Nanobody design against a ParE toxin

The target is ParE, the toxin of a type II toxin-antitoxin system (parDE) from Azospirillaceae. The sequence used may be a single domain of it.

Target sequence: MYAIFIRSEALTDMKEARDWYDSQSIGLGDRFYEALTLAFARIAETPYIFPTVQGDIHRALIRRYPYALFFEIDGQNIYILACAHTRRDPRHRPH

The binder is a 118-residue nanobody (VHH), numbered sequentially like the target rather than by an antibody scheme.

Starting sequence: QVQLQESGGGLVQAGGSLRLSCAASGTISSDDQMGWYRQAPGKEREFVATIIGEGLTNYADSVKGRFTISRDNAKNTVYLQMNSLKPEDTAVYYCAVFPDTRTGYGYWGQGTQVTVSS

Modelled complex:
Amino acid sequence: MYAIFIRSEALTDMKEARDWYDSQSIGLGDRFYEALTLAFARIAETPYIFPTVQGDIHRALIRRYPYALFFEIDGQNIYILACAHTRRDPRHRPH
Amino acid sequence: QVQLQESGGGLVQAGGSLRLSCAASGTISSDDQMGWYRQAPGKEREFVATIIGEGLTNYADSVKGRFTISRDNAKNTVYLQMNSLKPEDTAVYYCAVFPDTRTGYGYWGQGTQVTVSS
Repeated sequence: MYAIFIRSEALTDMKEARDWYDSQSIGLGDRFYEALTLAFARIAETPYIFPTVQGDIHRALIRRYPYALFFEIDGQNIYILACAHTRRDPRHRPH
Repeated sequence: QVQLQESGGGLVQAGGSLRLSCAASGTISSDDQMGWYRQAPGKEREFVATIIGEGLTNYADSVKGRFTISRDNAKNTVYLQMNSLKPEDTAVYYCAVFPDTRTGYGYWGQGTQVTVSS
């Protein structure tokens, strides 16, 4: 079972997305965080089913939201590197 | 530097509940990842639950739906609510904080024993 670690840059991405959803409707930010938690569980269960997009960086789409998580695997640890909007070119979001 | 002290362990019957607490001394941020790990006799330490930020949590499959991690930033304290306890949950439970997730370096408590009797 893999442990999930969230890099500071990814946490900033997640907070910005949450704040944006909250500005659209009360409670949407919390729903977005629930979707993140479910995505973390999917990644931790079977991380290698998610395709690599550059080197050893994997990409997982967040269900029902236009965001993707980018992560790397190191031993029994998974590091979430970014949470990026899918309409942006992911090749311009380093890490 | 951070020092961690676990409490709330003990002997409980199967099906029962316990609430573990971990008080931190020193400076920690709500952005620092904190977690609970456990080690049963003769086994390697295993991940139980982690929390970061405002409610971003992750759980081991063996405890999902039974255990809940939470934190009280005003008290610098992280909690593990353990419900529907099973003998397989018997272990020493350790609290950890990871101020720099890039290195995986963490501060660990001394542990608290949880024993679940049938």

The site centers on the target's first strand, including Ile4, Phe5 and Ile6, and the helices beside it, which carry Leu11, Lys15, Tyr33, Leu36 and Phe40. At the start, binder Gln33 hydrogen-bonds to that strand's backbone, CDR2 lies against the strand and helices, and CDR3 covers target Phe5 and Arg7.

All structures and binding effects here are computed predictions, not measurements. Each round alters the parent sequence, the best design up to that point.

Round 1. Histidine goes in place of binder Ile52 and proline in place of Thr101. The variant is predicted to bind far less strongly than the parent sequence, and is dropped. In the parent, Ile52 packs against target Ile6 and Leu11, while Thr101 rests on target Phe5 and hydrogen-bonds to the Ile6 backbone. Histidine brings polarity to a greasy contact and proline restricts the loop, but the variant has no reliable pose to show which matters.

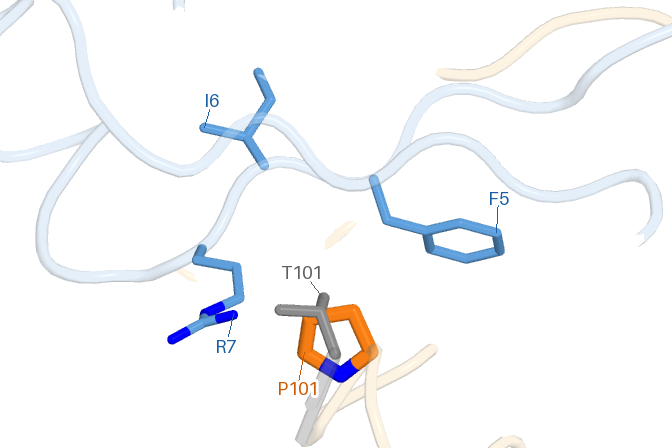
Proline in place of binder Thr101 near target Phe5, Ile6 and Arg7, with the old side chain gray, the new one orange and target residues blue. The close-ups each come from a single predicted structure, whose polar contacts are dashed; the description keeps to bonds found in a majority of the models.

Round 2. Isoleucine goes in place of binder Leu56. Of the two sequences, the parent is by far the better predicted binder, and it stays. Leu56 sits among target Ile6, Tyr33, Leu36 and Phe40, whereas the variant cannot be placed with confidence. Isoleucine is similarly hydrophobic but branches nearer the backbone, so this pocket probably selects for shape.

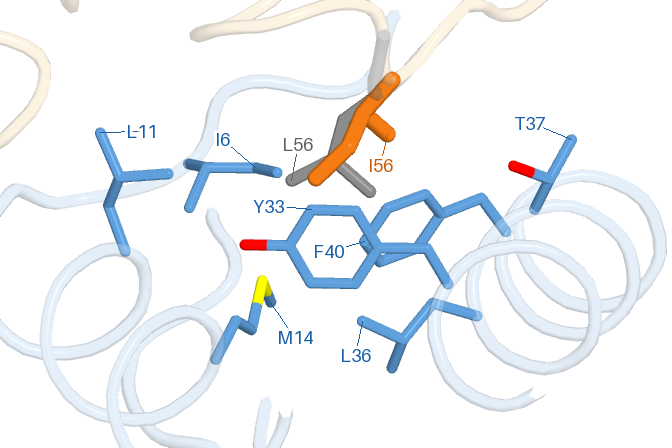
Isoleucine in place of binder Leu56, with target Ile6, Tyr33, Leu36 and Phe40.

Round 3. With serine in place of binder Thr57 and tyrosine in place of Arg102, the modelled association is strongly disfavored, and the parent is kept. Thr57 only grazes target Thr37 and Phe40, and Arg102 lies against target Arg7. No dependable pose emerges, and these modest contacts do not explain so large a loss.

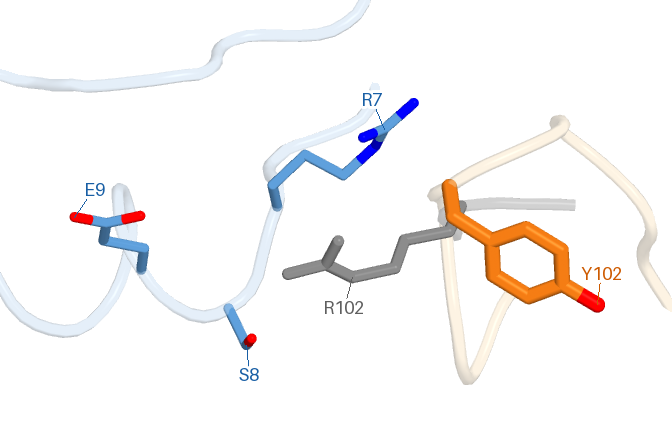
Tyrosine in place of binder Arg102, with target Arg7, Ser8 and Glu9.

Round 4. Serine goes in place of binder Asp31, together with isoleucine in place of Leu56. Predicted affinity falls sharply, and the parent stands. Asp31 touches target Leu11 and forms a salt bridge with Lys15, which neutral serine cannot do. However, Ile56 alone already leaves the pose uncertain, as it is here, so the cost of serine is unknown.

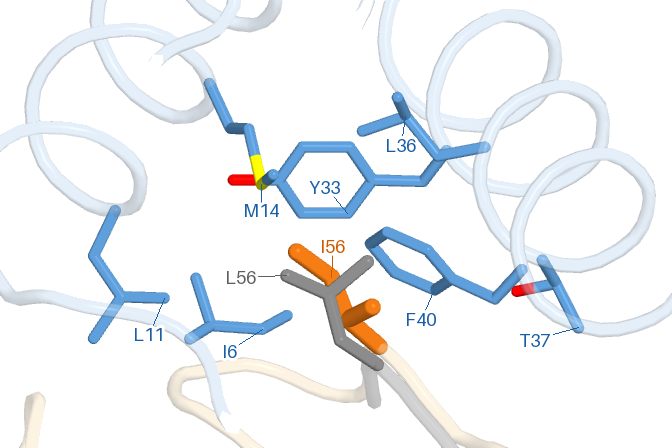
Isoleucine in place of binder Leu56, with target Leu11, Met14, Tyr33, Leu36 and Phe40.

Round 5. Leucine in place of binder Gly53 and phenylalanine in place of Asn58 make the predicted interaction stronger, and this variant becomes the parent sequence. Gly53 has no steady contact, whereas leucine reaches target Leu11, Lys15 and Tyr33. Asn58 packs only against target Ile4, whereas phenylalanine also covers Met1, Phe40, Ala41 and Ala44. Binder Ile52 trades target Leu11 for Phe40, and binder Asp61 is no longer close to the like charge of target Glu45. Burying more nonpolar surface probably explains the gain, though neither change can be credited alone.

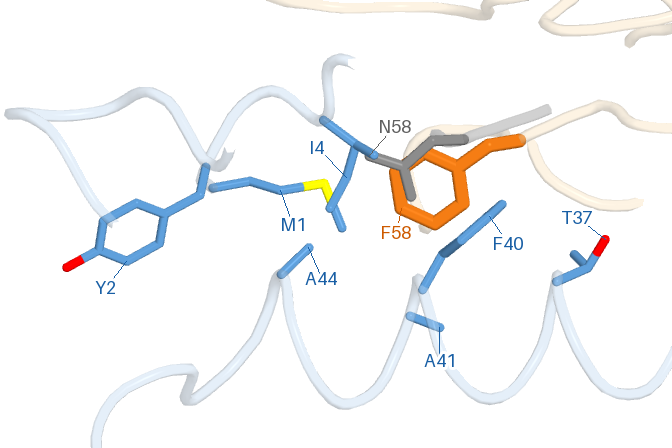
Phenylalanine in place of binder Asn58, with target Met1, Ile4, Phe40, Ala41 and Ala44.

Round 6. The variant with glutamine in place of binder Asp31 and phenylalanine in place of Leu56 seems, by prediction, to bind less strongly than the parent, and is set aside. Its pose is unresolved. Glutamine lacks the charge that pairs with target Lys15, and a rigid ring may fit poorly where leucine meets target Tyr33, Leu36 and Phe40. Either could be responsible.

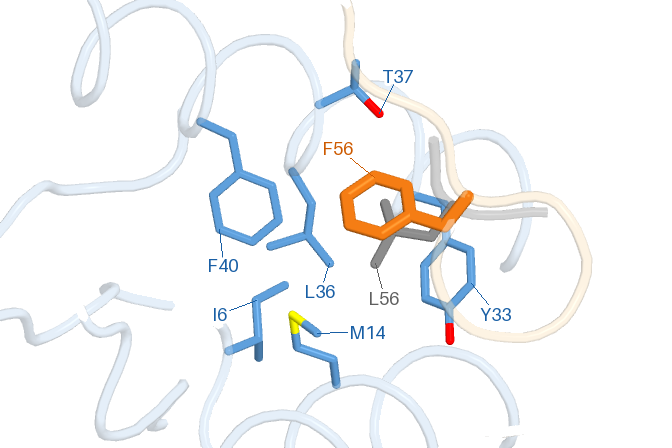
Phenylalanine in place of binder Leu56, with target Tyr33, Leu36 and Phe40.

Round 7. Glutamate goes in place of binder Ser30. Neither variant nor parent is clearly the better predicted binder, so the parent stays. Neither side chain makes a steady contact with the target, and the added charge apparently finds no partner.

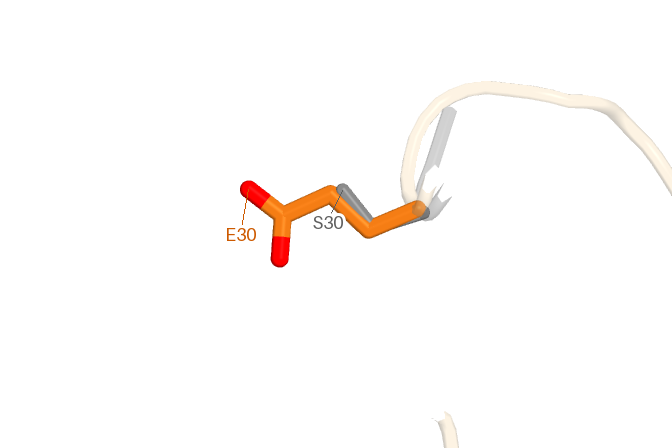
Glutamate in place of binder Ser30, with no target residue near enough to draw.

Round 8. For the binder carrying glutamate in place of Gly55 and tyrosine in place of Phe58, the computed association is heavily disfavored, and both changes are discarded. Gly55 just brushes target Tyr33, and Phe58 covers the nonpolar patch around target Ile4 and Phe40. Glutamate may crowd the CDR2 turn, or the tyrosine hydroxyl may lack a partner. Without a trustworthy pose, both remain guesses.

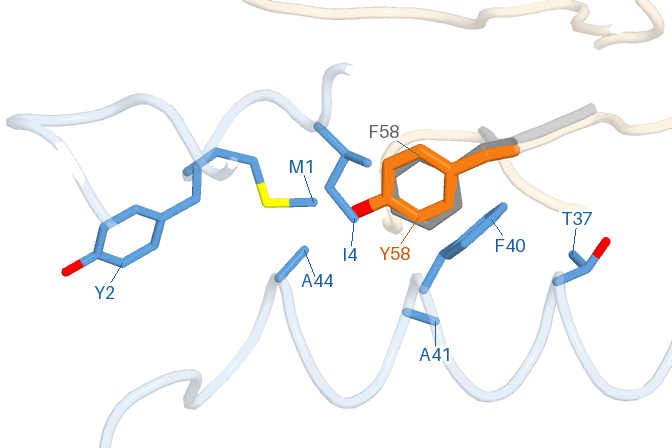
Tyrosine in place of binder Phe58, with target Met1, Ile4, Phe40, Ala41 and Ala44.

Round 9. With glutamine in place of binder Ile52 and leucine in place of Phe58, predicted affinity drops steeply, and the parent is retained. Both original residues pack against target Phe40, with Ile52 also on Ile6. The variant has no settled pose. A polar amide at one position and a smaller side chain at the other could each weaken this hydrophobic cluster.

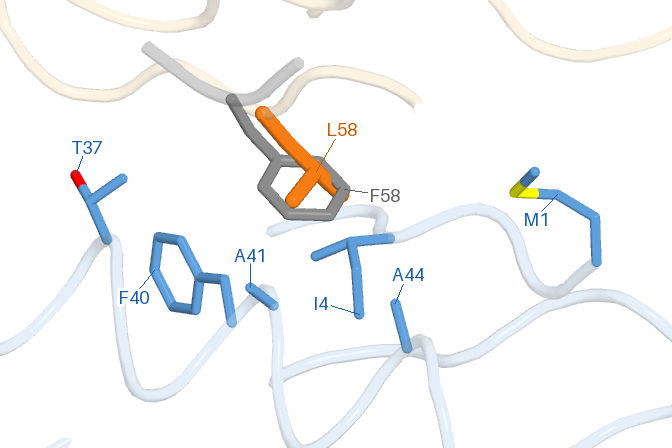
Leucine in place of binder Phe58, with target Ile4, Phe40 and Ala41.

Round 10. Phenylalanine in place of binder Gly55 and methionine in place of Thr101 make the modelled interaction much weaker, so neither is kept. The model finds no convincing pose. Gly55, at the edge of target Tyr33, may leave little room for a ring, and methionine lacks the hydroxyl that threonine can offer near the target Ile6 backbone.

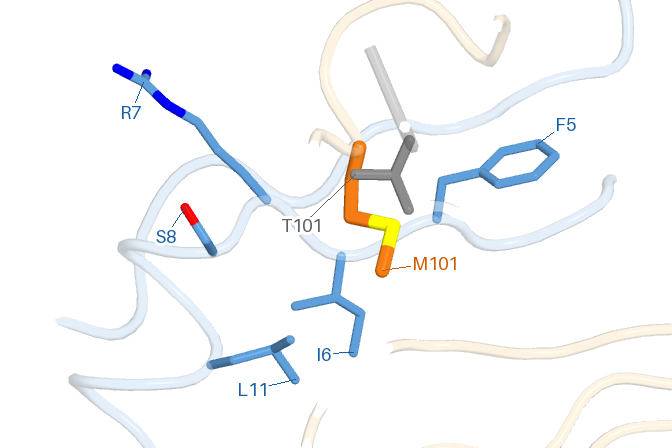
Methionine in place of binder Thr101, with target Phe5, Ile6, Arg7 and Ser8.

Round 11. Methionine goes in place of binder Thr101, this time alone. The variant is expected to bind less strongly than the parent, which stays. Methionine packs against target Phe5 and Ile6, but the hydrogen bond to the Ile6 backbone is gone, and the extra packing seemingly fails to compensate. The loss is milder than in round 10, suggesting that Phe55 adds a penalty of its own.

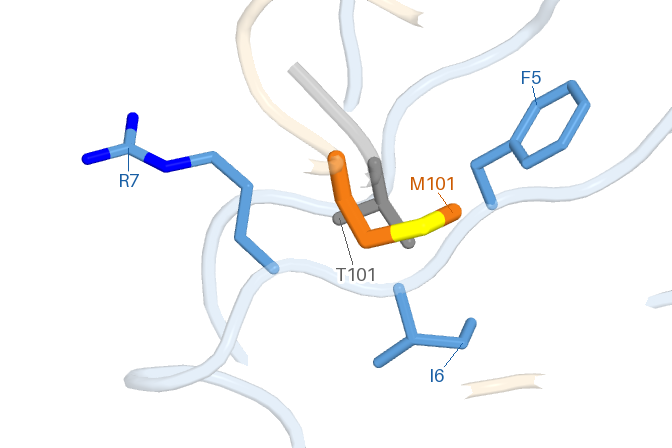
Methionine in place of binder Thr101, with target Phe5, Ile6 and Arg7.

Round 12. Asparagine goes in place of binder Asp32 and tyrosine in place of Phe98. The variant is by far the better predicted binder and becomes the parent sequence. Position 32 has no steady target contact before or after. Tyr98 keeps the packing on target Phe5, adds Tyr79 and hydrogen-bonds to Arg7. The rest of CDR3 rearranges its contacts: Thr101 releases target Phe5 and Ile6, Arg102 stops packing on target Arg7, and Asp100 gains a salt bridge with Arg7 and hydrogen bonds to target Ser8. This polar network plausibly drives the gain, but an indirect contribution from Asn32 cannot be excluded.

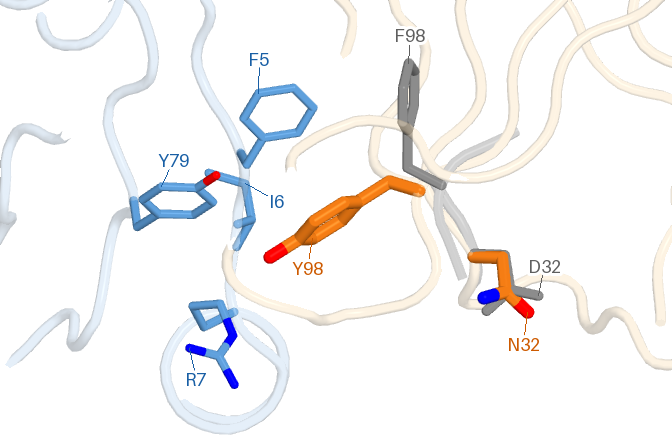
The variant with tyrosine in place of binder Phe98 and asparagine in place of Asp32, with target Phe5, Arg7 and Tyr79.

Round 13. For the new parent given isoleucine in place of binder Leu56, the predicted association is strongly disfavored, and leucine stays. Isoleucine keeps target Tyr33 but loses Leu36 and Phe40. Elsewhere, binder Asp31 leaves target Leu11, binder Ile52 leaves target Phe40, and the backbone of binder Arg102 loses its hydrogen bond to target Tyr79. Leucine's reach into the pocket appears to help seat the whole interface.

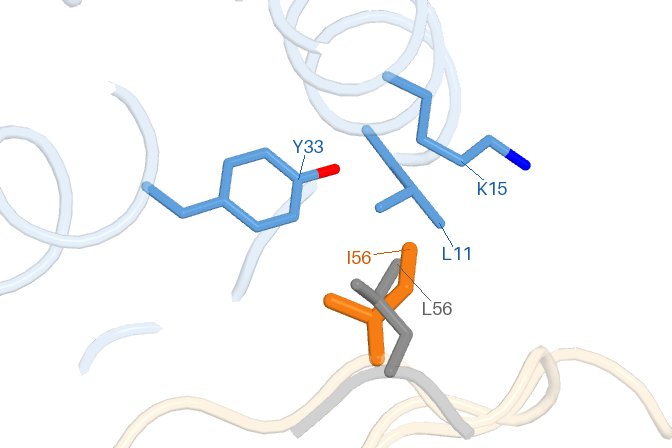
Isoleucine in place of binder Leu56, with the old binder laid onto the new pose beside target Leu11, Lys15 and Tyr33.

Round 14. With valine in place of binder Thr57, predicted affinity stays about the same, and the parent is unchanged. Both residues only skim target Thr37. They are similar in shape, and the hydroxyl seems to matter little at this peripheral position.

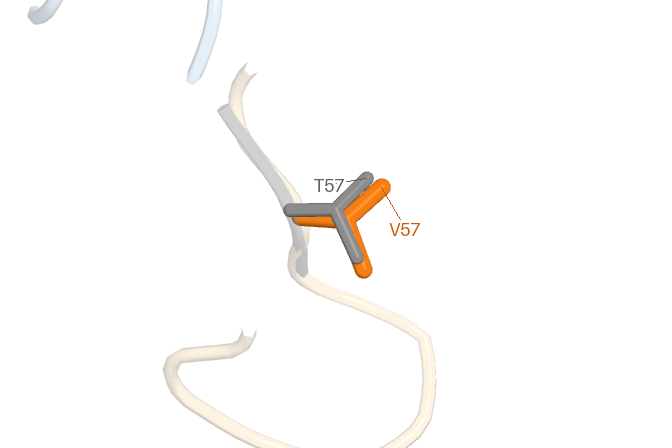
Valine in place of binder Thr57, with no target residue near enough to draw.

Round 15. Proline in place of binder Gly104 makes the computed interaction much weaker, and it is not adopted. The glycine backbone hydrogen-bonds to target Tyr79, which proline scarcely reaches. Proline has no backbone NH and few allowed conformations, and either property could disrupt this part of CDR3.

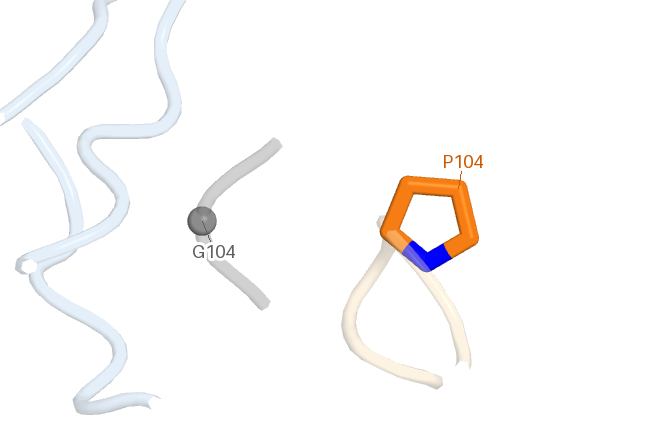
Proline in place of binder Gly104, with the old binder laid onto the new pose and no target residue near enough to draw.

Round 16. Glycine goes in place of binder Leu53 and proline in place of Thr101. The variant is predicted to bind far less strongly, and the parent holds. Glycine gives up the packing on target Leu11, Lys15 and Tyr33. Where Thr101 now only grazes target Arg7 and Tyr79, proline packs on Arg7 and makes backbone hydrogen bonds with Ser8. The pose shifts: binder Tyr37 gains target Ala3 and Ile4, but binder Asp31 loses its salt bridge and binder Gln33 its bond to the target Ile4 backbone. The new contacts apparently do not replace the old, though the two changes cannot be separated.

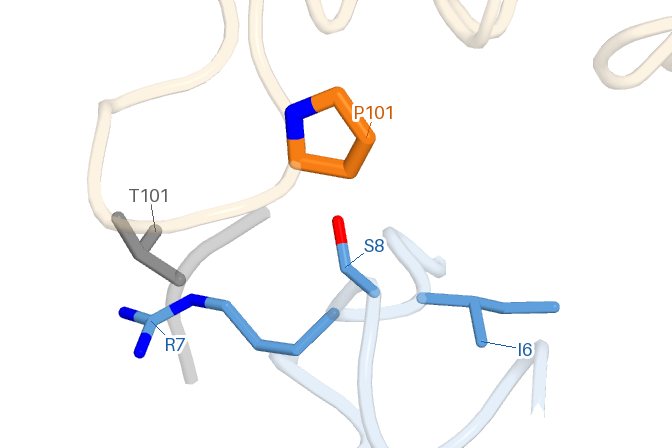
Proline in place of binder Thr101, with the old binder laid onto the new pose beside target Ile6, Arg7 and Ser8.

Round 17. Lysine goes in place of binder Ile52 and tyrosine in place of Arg102. The parent is much the better predicted binder and is kept. Lysine would put a charge against target Ile6 and Phe40. Arg102, although near the like charge of target Arg7, now forms a salt bridge with Glu72 that tyrosine cannot. Both are plausible costs, but the variant's pose is too uncertain to tell.

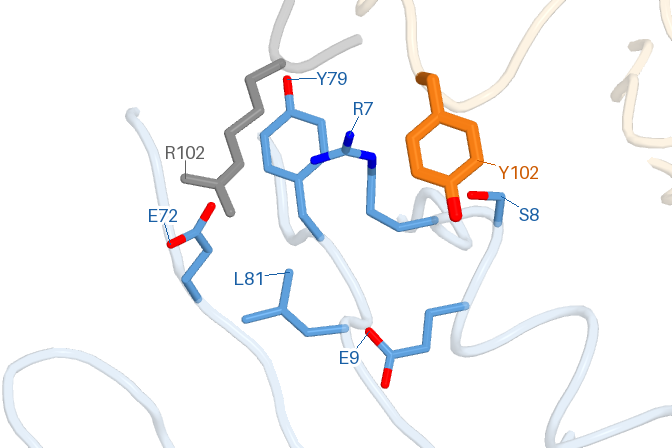
Tyrosine in place of binder Arg102, with the variant laid onto the earlier pose beside target Arg7, Glu72 and Tyr79.

Round 18. For the binder carrying phenylalanine in place of Ile52, the predicted association is favored, and it becomes the parent sequence. The ring keeps target Ile6 and Phe40 and adds Ile4, while binder Asp31 loses its contact with target Leu11. A larger nonpolar side chain probably fills the space between strand and helix better. That also fits the poor predictions for histidine, glutamine and lysine here, although each came with a second change.

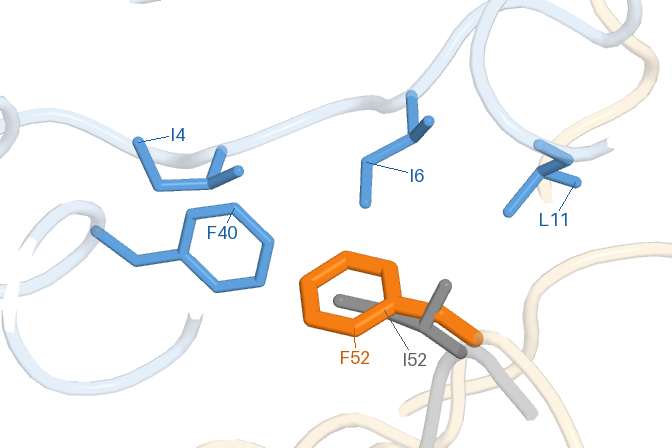
Phenylalanine in place of binder Ile52, with target Ile4, Ile6, Leu11 and Phe40.

Round 19. With threonine in place of binder Asp31 and asparagine in place of Tyr98, predicted affinity goes down sharply, and neither is kept. Threonine loses the salt bridge to target Lys15 and merely brushes Ser8. Asparagine retains target Phe5 but not Tyr79. The pose shifts, bringing binder Tyr37 and Glu44 to the start of the target chain, while binder Phe52 loses target Ile4 and Phe40 and binder Leu53 loses target Leu11. Removing two anchors together seems to unseat CDR2.

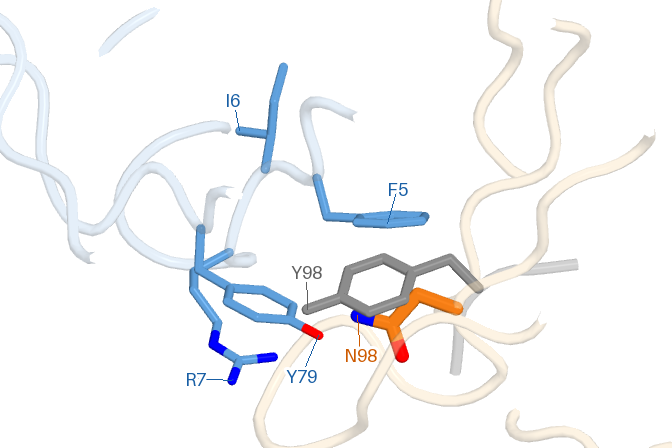
Asparagine in place of binder Tyr98, with target Phe5, Arg7 and Tyr79.

The best design overall comes from round 18 and carries Asn32, Phe52, Leu53, Phe58 and Tyr98. Its modelled interface is confident, and it is predicted to bind far better than the starting sequence.

Final sequence: QVQLQESGGGLVQAGGSLRLSCAASGTISSDNQMGWYRQAPGKEREFVATIFLEGLTFYADSVKGRFTISRDNAKNTVYLQMNSLKPEDTAVYYCAVYPDTRTGYGYWGQGTQVTVSS

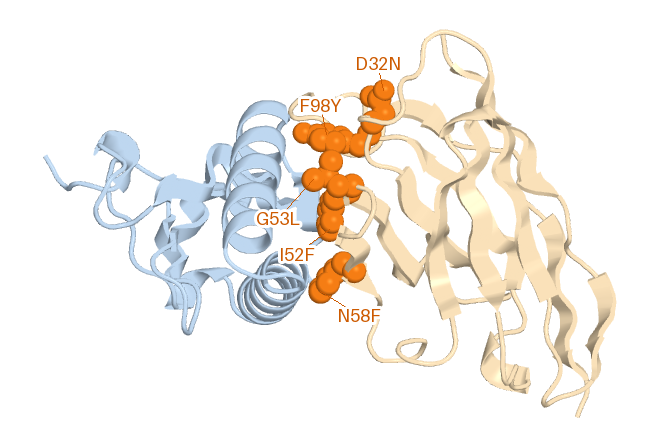
The final complex, with the target pale blue, the binder pale orange and side chains that differ from the start as orange spheres.

The predictions favor a hydrophobic CDR2 fitted between the target's first strand and helices. That means an aromatic ring at binder position 52 against target Ile4, Ile6 and Phe40, and leucine at 56 against target Tyr33, Leu36 and Phe40. Binder Leu53, on target Leu11 and Lys15, and binder Phe58, on target Phe40 and Ala41, are supported as a pair.

Around this core, the favored design has polar anchors. Binder Asp31 pairs with target Lys15, and binder Gln33 bonds to the strand backbone. In CDR3, Tyr98 covers target Phe5 and Tyr79, Asp100 engages target Arg7 and Ser8, Arg102 pairs with target Glu72, and the backbone of residues 102 to 104 bonds to target Tyr79.

The clearest things to avoid in the binder are isoleucine at 56 and proline at 104, along with methionine at 101 in the earlier CDR3 arrangement. Paired changes argue more tentatively against polar residues at 52, side chains at 55 and loss of the charge at 31. The changes tried alone at peripheral positions 30 and 57 make little predicted difference.